Interviewer: The target is a TerB family tellurite resistance protein from a Bacteroidota bacterium: MLYQLEKLNETEKELVLNAPAYITLLIAGADDDITESEIRRSLQLVHTKTYSESIDIQDIYEKIDRDFEDRLTDLIDSLPKTLQEREATILGELSKLNTILPKMDTKISSKYYQSLLSFATFIAQAAGGIVGFDKVSHREEKFVKLPMIKDPKLA

The starting minibinder is: SDEERARRKEAFRFLIELLAEFPEGGEIVAEVEDVDEDDIEDLERAERAAERILRRFRRNPDGSLATESIIDLLESLIGVVRILIASL

In silico complex, binder last:
């Protein structure tokens, strides 16, 4: 079991494990439905995080990586189909991290939060690739810094 | 383990691919693309190059998504390289 998450109930643990999939859909699905190339990019990013992150959160990413495609597919199927409703749902779910991250060791939660920020950045870069790095859409720019999640070091 | 090391080599190569997507990533890509991941001198050279280039980007912040992305990729690259060194 993941000692990093031991103080969380099962619903809270699932949100921690689902957050990268939520971020993928929030940013890559901002204008249009998520493409297969964006899905493949997100899988590669999760895999890379599993093997490049510090040992403090590596176990979390191993679990995320194992199930990521299924989690992403399930969310695509279950989330609202309209852009506005889907965004509201994702923002609401991700904002729950504000009560979850403080329950974790701050060293762990800080590294996890930073990993989500970097993940969001690379998803945004993939989604806007044909327009270059300085030309991310206003919607992607709005969300890439994850304004719905408070930095656990500041909490 | 040999399997875990292989996965870390995959991450190292993917980070190089991501850096290559940025025009500003050309310098680090040129420094590290020929690294033998089982050669400690190559890995230490890659670490030093990545650290040098990372310092340069940090000294010249422009707030752009590209600069933030390159900084993050360089930090990840250094992390993977250090693990590869430590596990030789």
């Amino acid at each position: 079991m993941l000692y990093q998450l031991e103080k969380l109930n099962e619903t809270e643990k699932e949100l921690v494990l689902n957050a990268p999939a939520y971020i993928t859909l929030l940013i890559a699905g901002a204008d249009d439905d998520i493409t297969e190339s964006e899905i493949r990019r997100s899988l590669q990013l999760v895999h890379t995080k599993t093997y490049s992150e510090s040992i403090d959160i590596q176990d979390i990413y191993e679990k995320i990586d194992r199930d990521f495609e299924d989690r992403l597919t399930d969310l695509i199927d279950s989330l609202p189909k309209t852009l506005q409703e889907r965004e509201a749902t994702i923002l609401g779910e991700l904002s729950k991290l504000n009560t979850i991250l403080p329950k974790m060791d701050t060293k762990i939660s800080s590294k996890y939060y930073q990993s989500l920020l970097s993940f969001a950045t690379f998803i945004a870069q993939a989604a806007g690739g044909i327009v270059g790095f300085d030309k991310v859409s206003h919607r992607e720019e709005k969300f890439v810094k994850l304004p719905m999640i408070k930095d656990p070091k500041l909490a | 383990s040999d399997e875990e090391r292989a996965r870390r080599k995959e991450a190292f190569r993917f980070l190089i691919e991501l850096l290559a997507e940025f025009p500003e990533g050309g310098e680090i890509v040129a420094e590290v693309e020929d690294v033998d991941e089982d050669d400690i001198e190559d890995l230490e050279r890659a670490e030093r190059a990545a650290e040098r280039i990372l310092r340069r980007f940090r000294r010249n912040p422009d707030g752009s998504l590209a600069t933030e992305s390159i900084i993050d990729l360089l930090e990840s690259l250094i992390g993977v390289v250090r693990i590869l060194i430590a596990s030789l």

Designer: All structures and binding outcomes here are computed, not measured.

Interviewer: The first candidate is R7V, in the binder's helix 1, where arginine rests against target Y51. What happens?

Designer: It is predicted to be severely harmful. No reliable pose emerges, perhaps because valine is too short to reach the tyrosine.

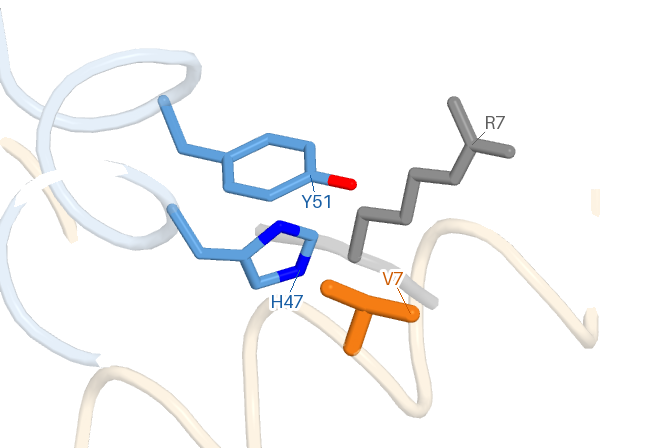
R7V near target H47 and Y51, with the old side chain gray, the new orange and target residues blue. These views use one predicted model apiece and draw its polar contacts as dashes; the text counts only contacts that most of the models share.

Interviewer: What about F14V? This helix 1 ring lies against target Q44, L45 and T48.

Designer: The replacement is predicted to be tolerated, without real gain. Valine loses L45 but keeps the other two, which apparently suffices here. The parent, our best design so far, stays.

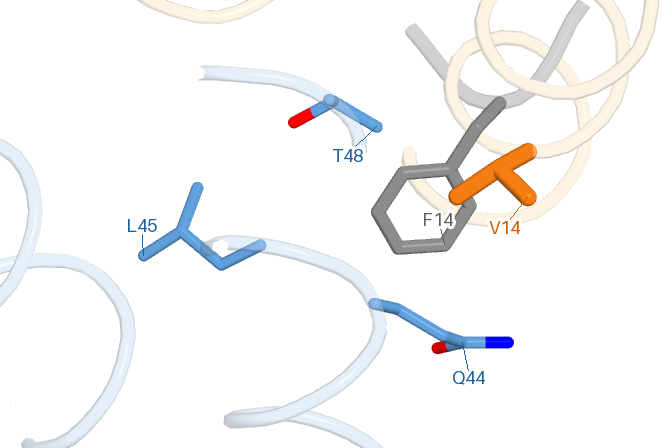
F14V with target Q44, L45 and T48.

Interviewer: In helix 4, D72 hydrogen-bonds to target S118 and touches F122. And D72A?

Designer: That is predicted to be damaging. The binder's placement becomes uncertain, plausibly because alanine's methyl cannot accept the hydrogen bond.

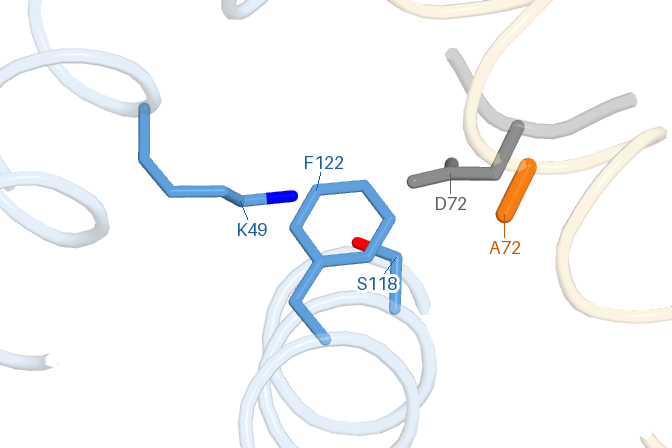
D72A with target K49, S118 and F122.

Interviewer: F22M changes a loop residue that leans on target Q125.

Designer: It is predicted to be harmless, but isn't kept. Flexible methionine still reaches Q125. Elsewhere, binder L65 gains target V144, while binder V80 leaves target S52.

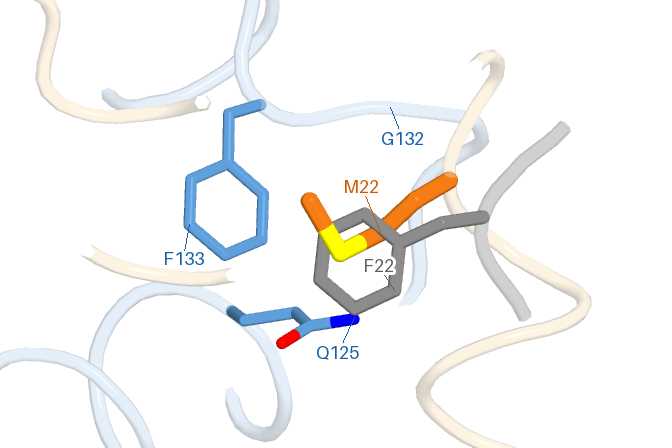
F22M with target Q125, G132 and F133.

Interviewer: How does A66P fare? This helix 4 alanine only grazes target F133.

Designer: Proline is predicted to be tolerated. It and binder L65 settle against F133, and binder R7 pairs with target D65, yet these additions bring no clear benefit. Alanine stays.

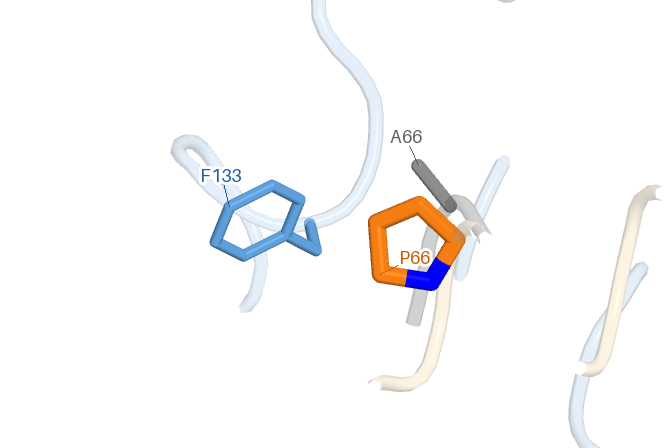
A66P beside target F133.

Interviewer: E21, in helix 1, forms a salt bridge with target R41 and a hydrogen bond with Q125. What does E21L do?

Designer: The prediction is strongly harmful, with no dependable pose. Leucine can make neither polar interaction, which likely removes an anchor.

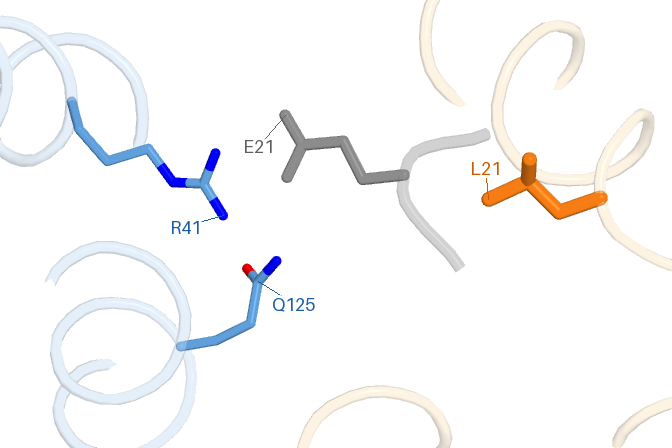
E21L laid onto the parent's pose, with target R41 and Q125.

Interviewer: I83V alters a helix 4 residue with no consistent target contact.

Designer: This is predicted to be helpful, and becomes the parent. Valine just brushes target Y51, binder V80 now meets that ring, and binder R7 bonds with target H47 and D65. A smaller side chain may let its neighbors seat better.

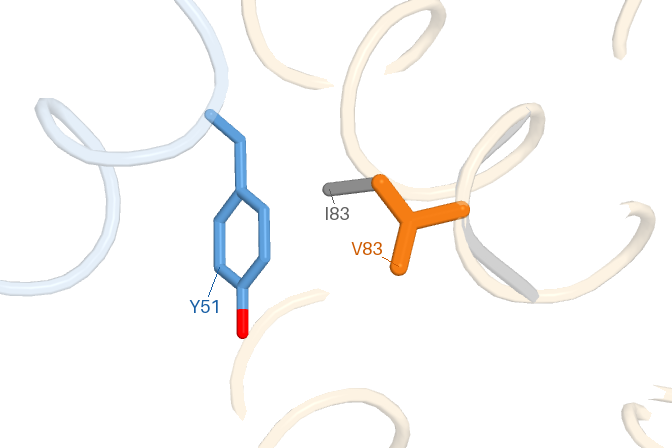
I83V near target Y51, with the old binder laid onto the new pose.

Interviewer: And R8W, where the helix 1 arginine lies along target Y51?

Designer: Tryptophan is predicted to be very damaging. No convincing complex forms; its rigid bulk may not fit where a flexible chain does.

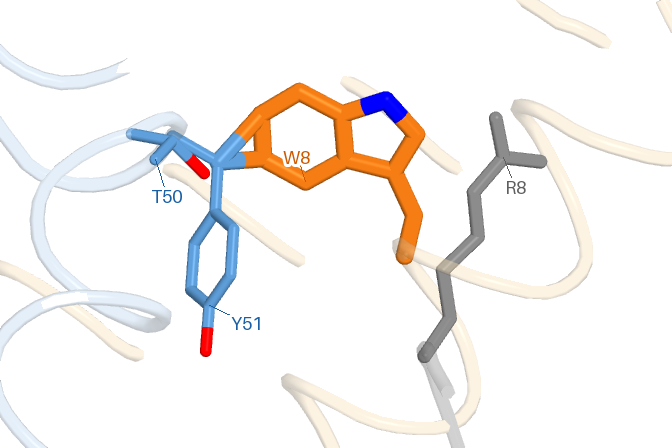
R8W with target T50 and Y51.

Interviewer: S76 in helix 4 hydrogen-bonds to target S52. What comes of S76T?

Designer: It is predicted to be highly advantageous, and joins I83V in the parent. Threonine nestles against target T48 and Y51, so its extra methyl probably fills a gap. Binder R58 also pairs with target E53, though binder R7's salt bridge goes.

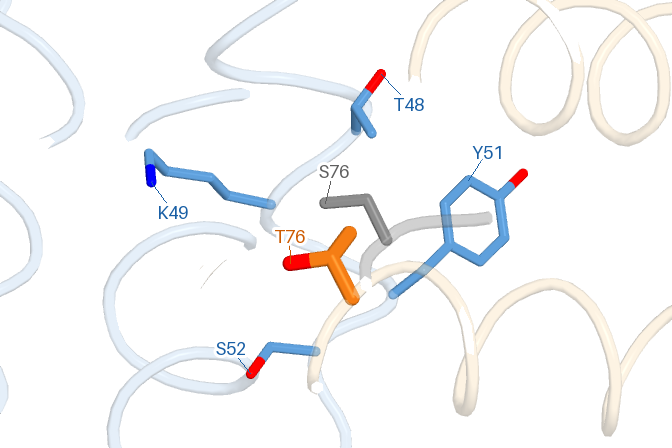
S76T with target T48, K49, Y51 and S52.

Interviewer: Consider E75L, in helix 4. The glutamate bridges to target K111 and, despite their like charges, sits against target E53, sharing a backbone hydrogen bond.

Designer: Leucine is predicted to be very harmful, leaving the pose unresolved. Losing the charge that pairs with K111 may outweigh any relief from repulsion.

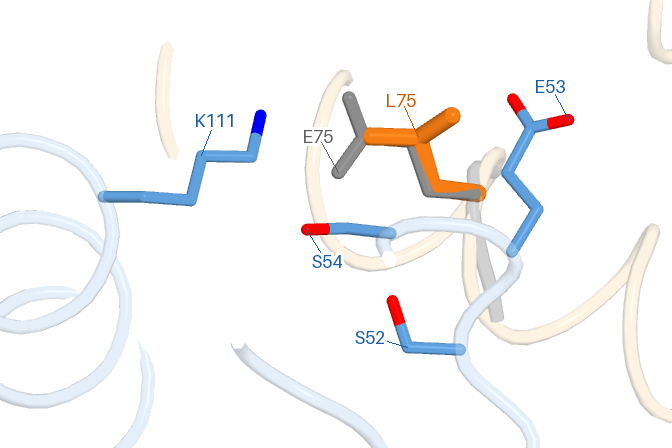
E75L laid onto the parent's pose, with target S52, E53, S54 and K111.

Interviewer: What if F14L replaces the ring against target Q44, L45 and T48?

Designer: That is predicted to be severely damaging. Leucine only skims Q44 and T48, and binder F22 loses target T121. Since valine is tolerated in the earlier parent, size alone cannot explain this; shape or context may matter.

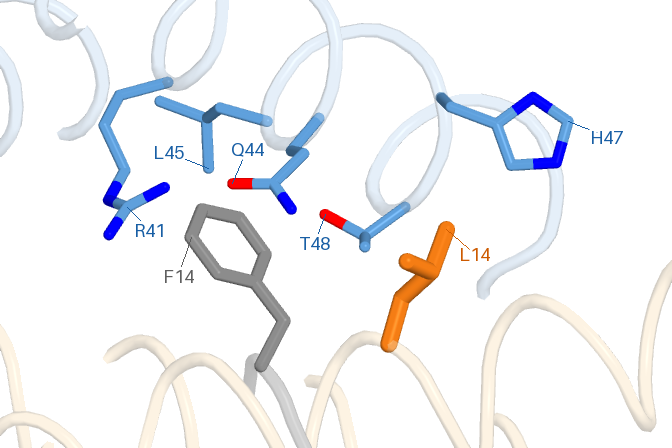
F14L with target R41, Q44, L45, H47 and T48.

Interviewer: E75D shortens the acid that contacts target E53 and K111.

Designer: It is predicted to be strongly harmful, with no trustworthy pose. Together with leucine, this suggests that this parent needs both glutamate's charge and its reach.

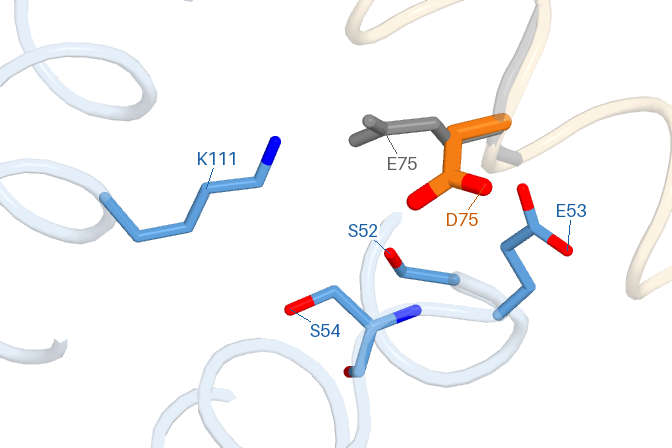
E75D laid onto the parent's pose, with target S52, E53, S54 and K111.

Interviewer: F14D puts an acid where the ring meets target Q44, L45 and T48. The result?

Designer: Aspartate is predicted to be damaging. It hydrogen-bonds to Q44 but loses L45 and T48, and the binder shifts. New polar contacts seemingly fail to repay the lost nonpolar packing.

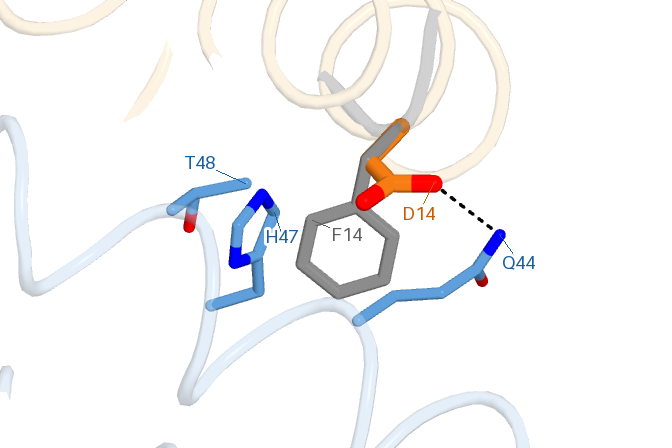
F14D with target Q44, H47 and T48, the old binder laid onto the new pose.

Interviewer: Loop residue F22 now touches target T121, F122 and Q125. How about F22I?

Designer: This candidate is predicted to be very harmful. Only Q125 stays in contact, and the pose moves. Branching near the backbone may restrict isoleucine more than the methionine tolerated earlier, although the parents differ.

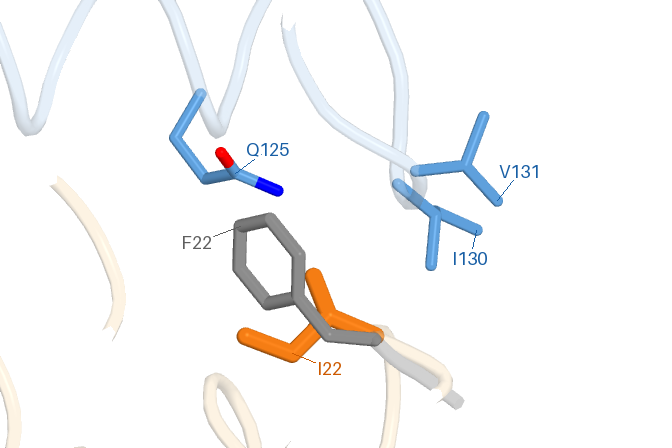
F22I with target Q125, I130 and V131, the old binder laid onto the new pose.

Interviewer: G79A adds a methyl in helix 4, where glycine scarcely reaches target Y51.

Designer: It is predicted to be advantageous, and enters the parent. Alanine presses on Y51 and may also steady the helix. The pose shifts, restoring binder R7's bridge to target D65 while breaking binder R58's to target E53.

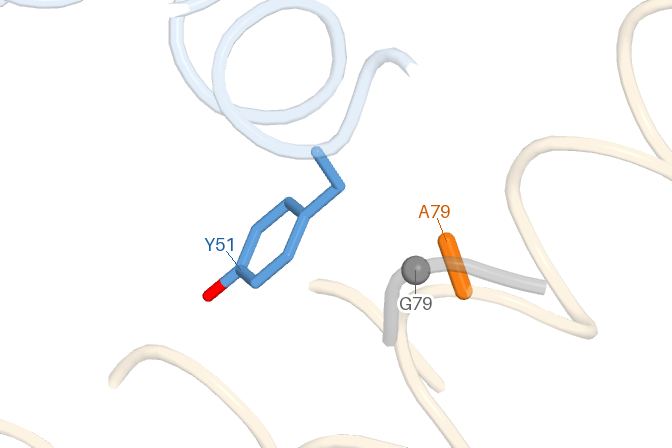
G79A beside target Y51.

Interviewer: In this parent, F14 covers target R41, Q44, L45 and T48. What does F14Y give?

Designer: The replacement is predicted to be harmful. Tyrosine meets Q44 and H47 instead, the binder moves, and its A79 leaves target Y51. The hydroxyl may be hard to accommodate in phenylalanine's site.

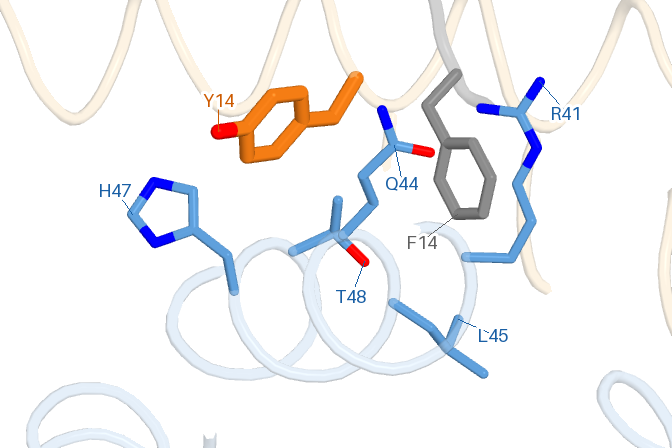
F14Y with target R41, Q44, L45, H47 and T48.

Interviewer: And E10L? This helix 1 glutamate currently has no steady partner on the target.

Designer: It is predicted to be highly damaging. Leucine finds no partner either, while binder F14 loses target T48, and binder F22 and S69 lose target F122. The effect seems indirect; the contacts don't reveal its cause.

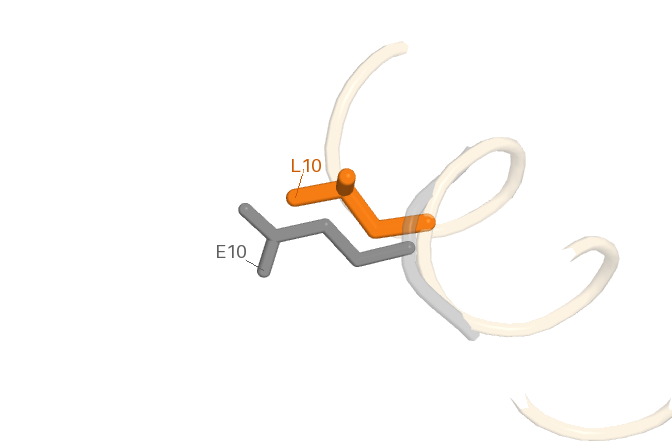
E10L, with no target residue close enough to be drawn.

Interviewer: E21D shortens the glutamate that pairs with target R41 and touches Q125.

Designer: Aspartate is predicted to be very harmful. The salt bridge survives, but the Q125 contact disappears. As with leucine, the likely lesson is that this position must serve both partners.

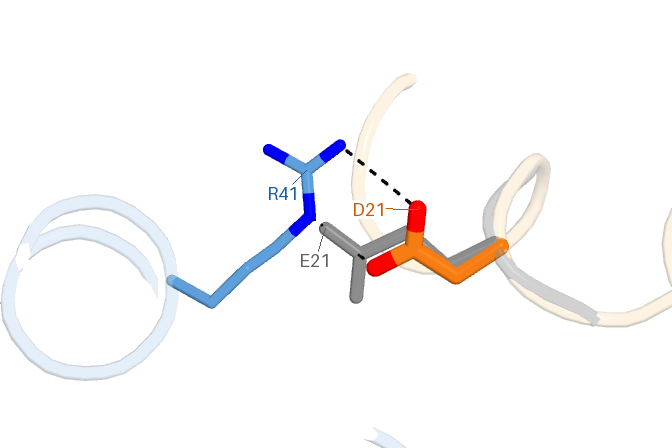
E21D near target R41, with the old binder laid onto the new pose.

Interviewer: Which design is best overall?

Designer: S76T+G79A+I83V, with a confidently modelled interface and predicted binding far better than the start: SDEERARRKEAFRFLIELLAEFPEGGEIVAEVEDVDEDDIEDLERAERAAERILRRFRRNPDGSLATESIIDLLETLIAVVRVLIASL

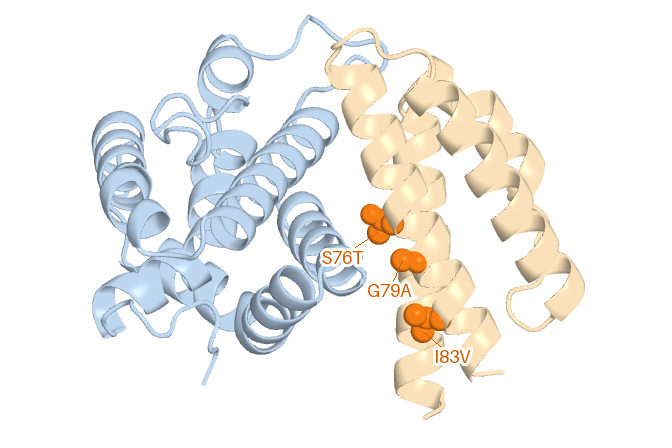
The final complex, target pale blue and binder pale orange, with changed side chains as orange spheres.

Interviewer: What does this target want from a binder?

Designer: The predictions favor close packing around target T48 and Y51, using modest side chains on binder helix 4: threonine at 76, alanine at 79 and valine at 80, with valine at 83 nearby. From helix 1, they favor long, flexible arginines: R8 along target Y51, and R7 reaching target H47 and D65.

Phenylalanine is the safest choice at binder 14, against target R41, Q44, L45 and T48, and at binder 22, against target F122. Valine at 14 and methionine at 22 are tolerated in the starting design.

Binder acids supply the polar anchors: E21 spans target R41 and Q125, and D72 engages target K49 and S118. E10 and E75 also look worth keeping, though neither has a clear attractive contact in the final pose.

The predictions argue against shortening E21 or E75, making any of these acids nonpolar, and using valine at 7, tryptophan at 8, isoleucine at 22, or leucine, aspartate or tyrosine at 14.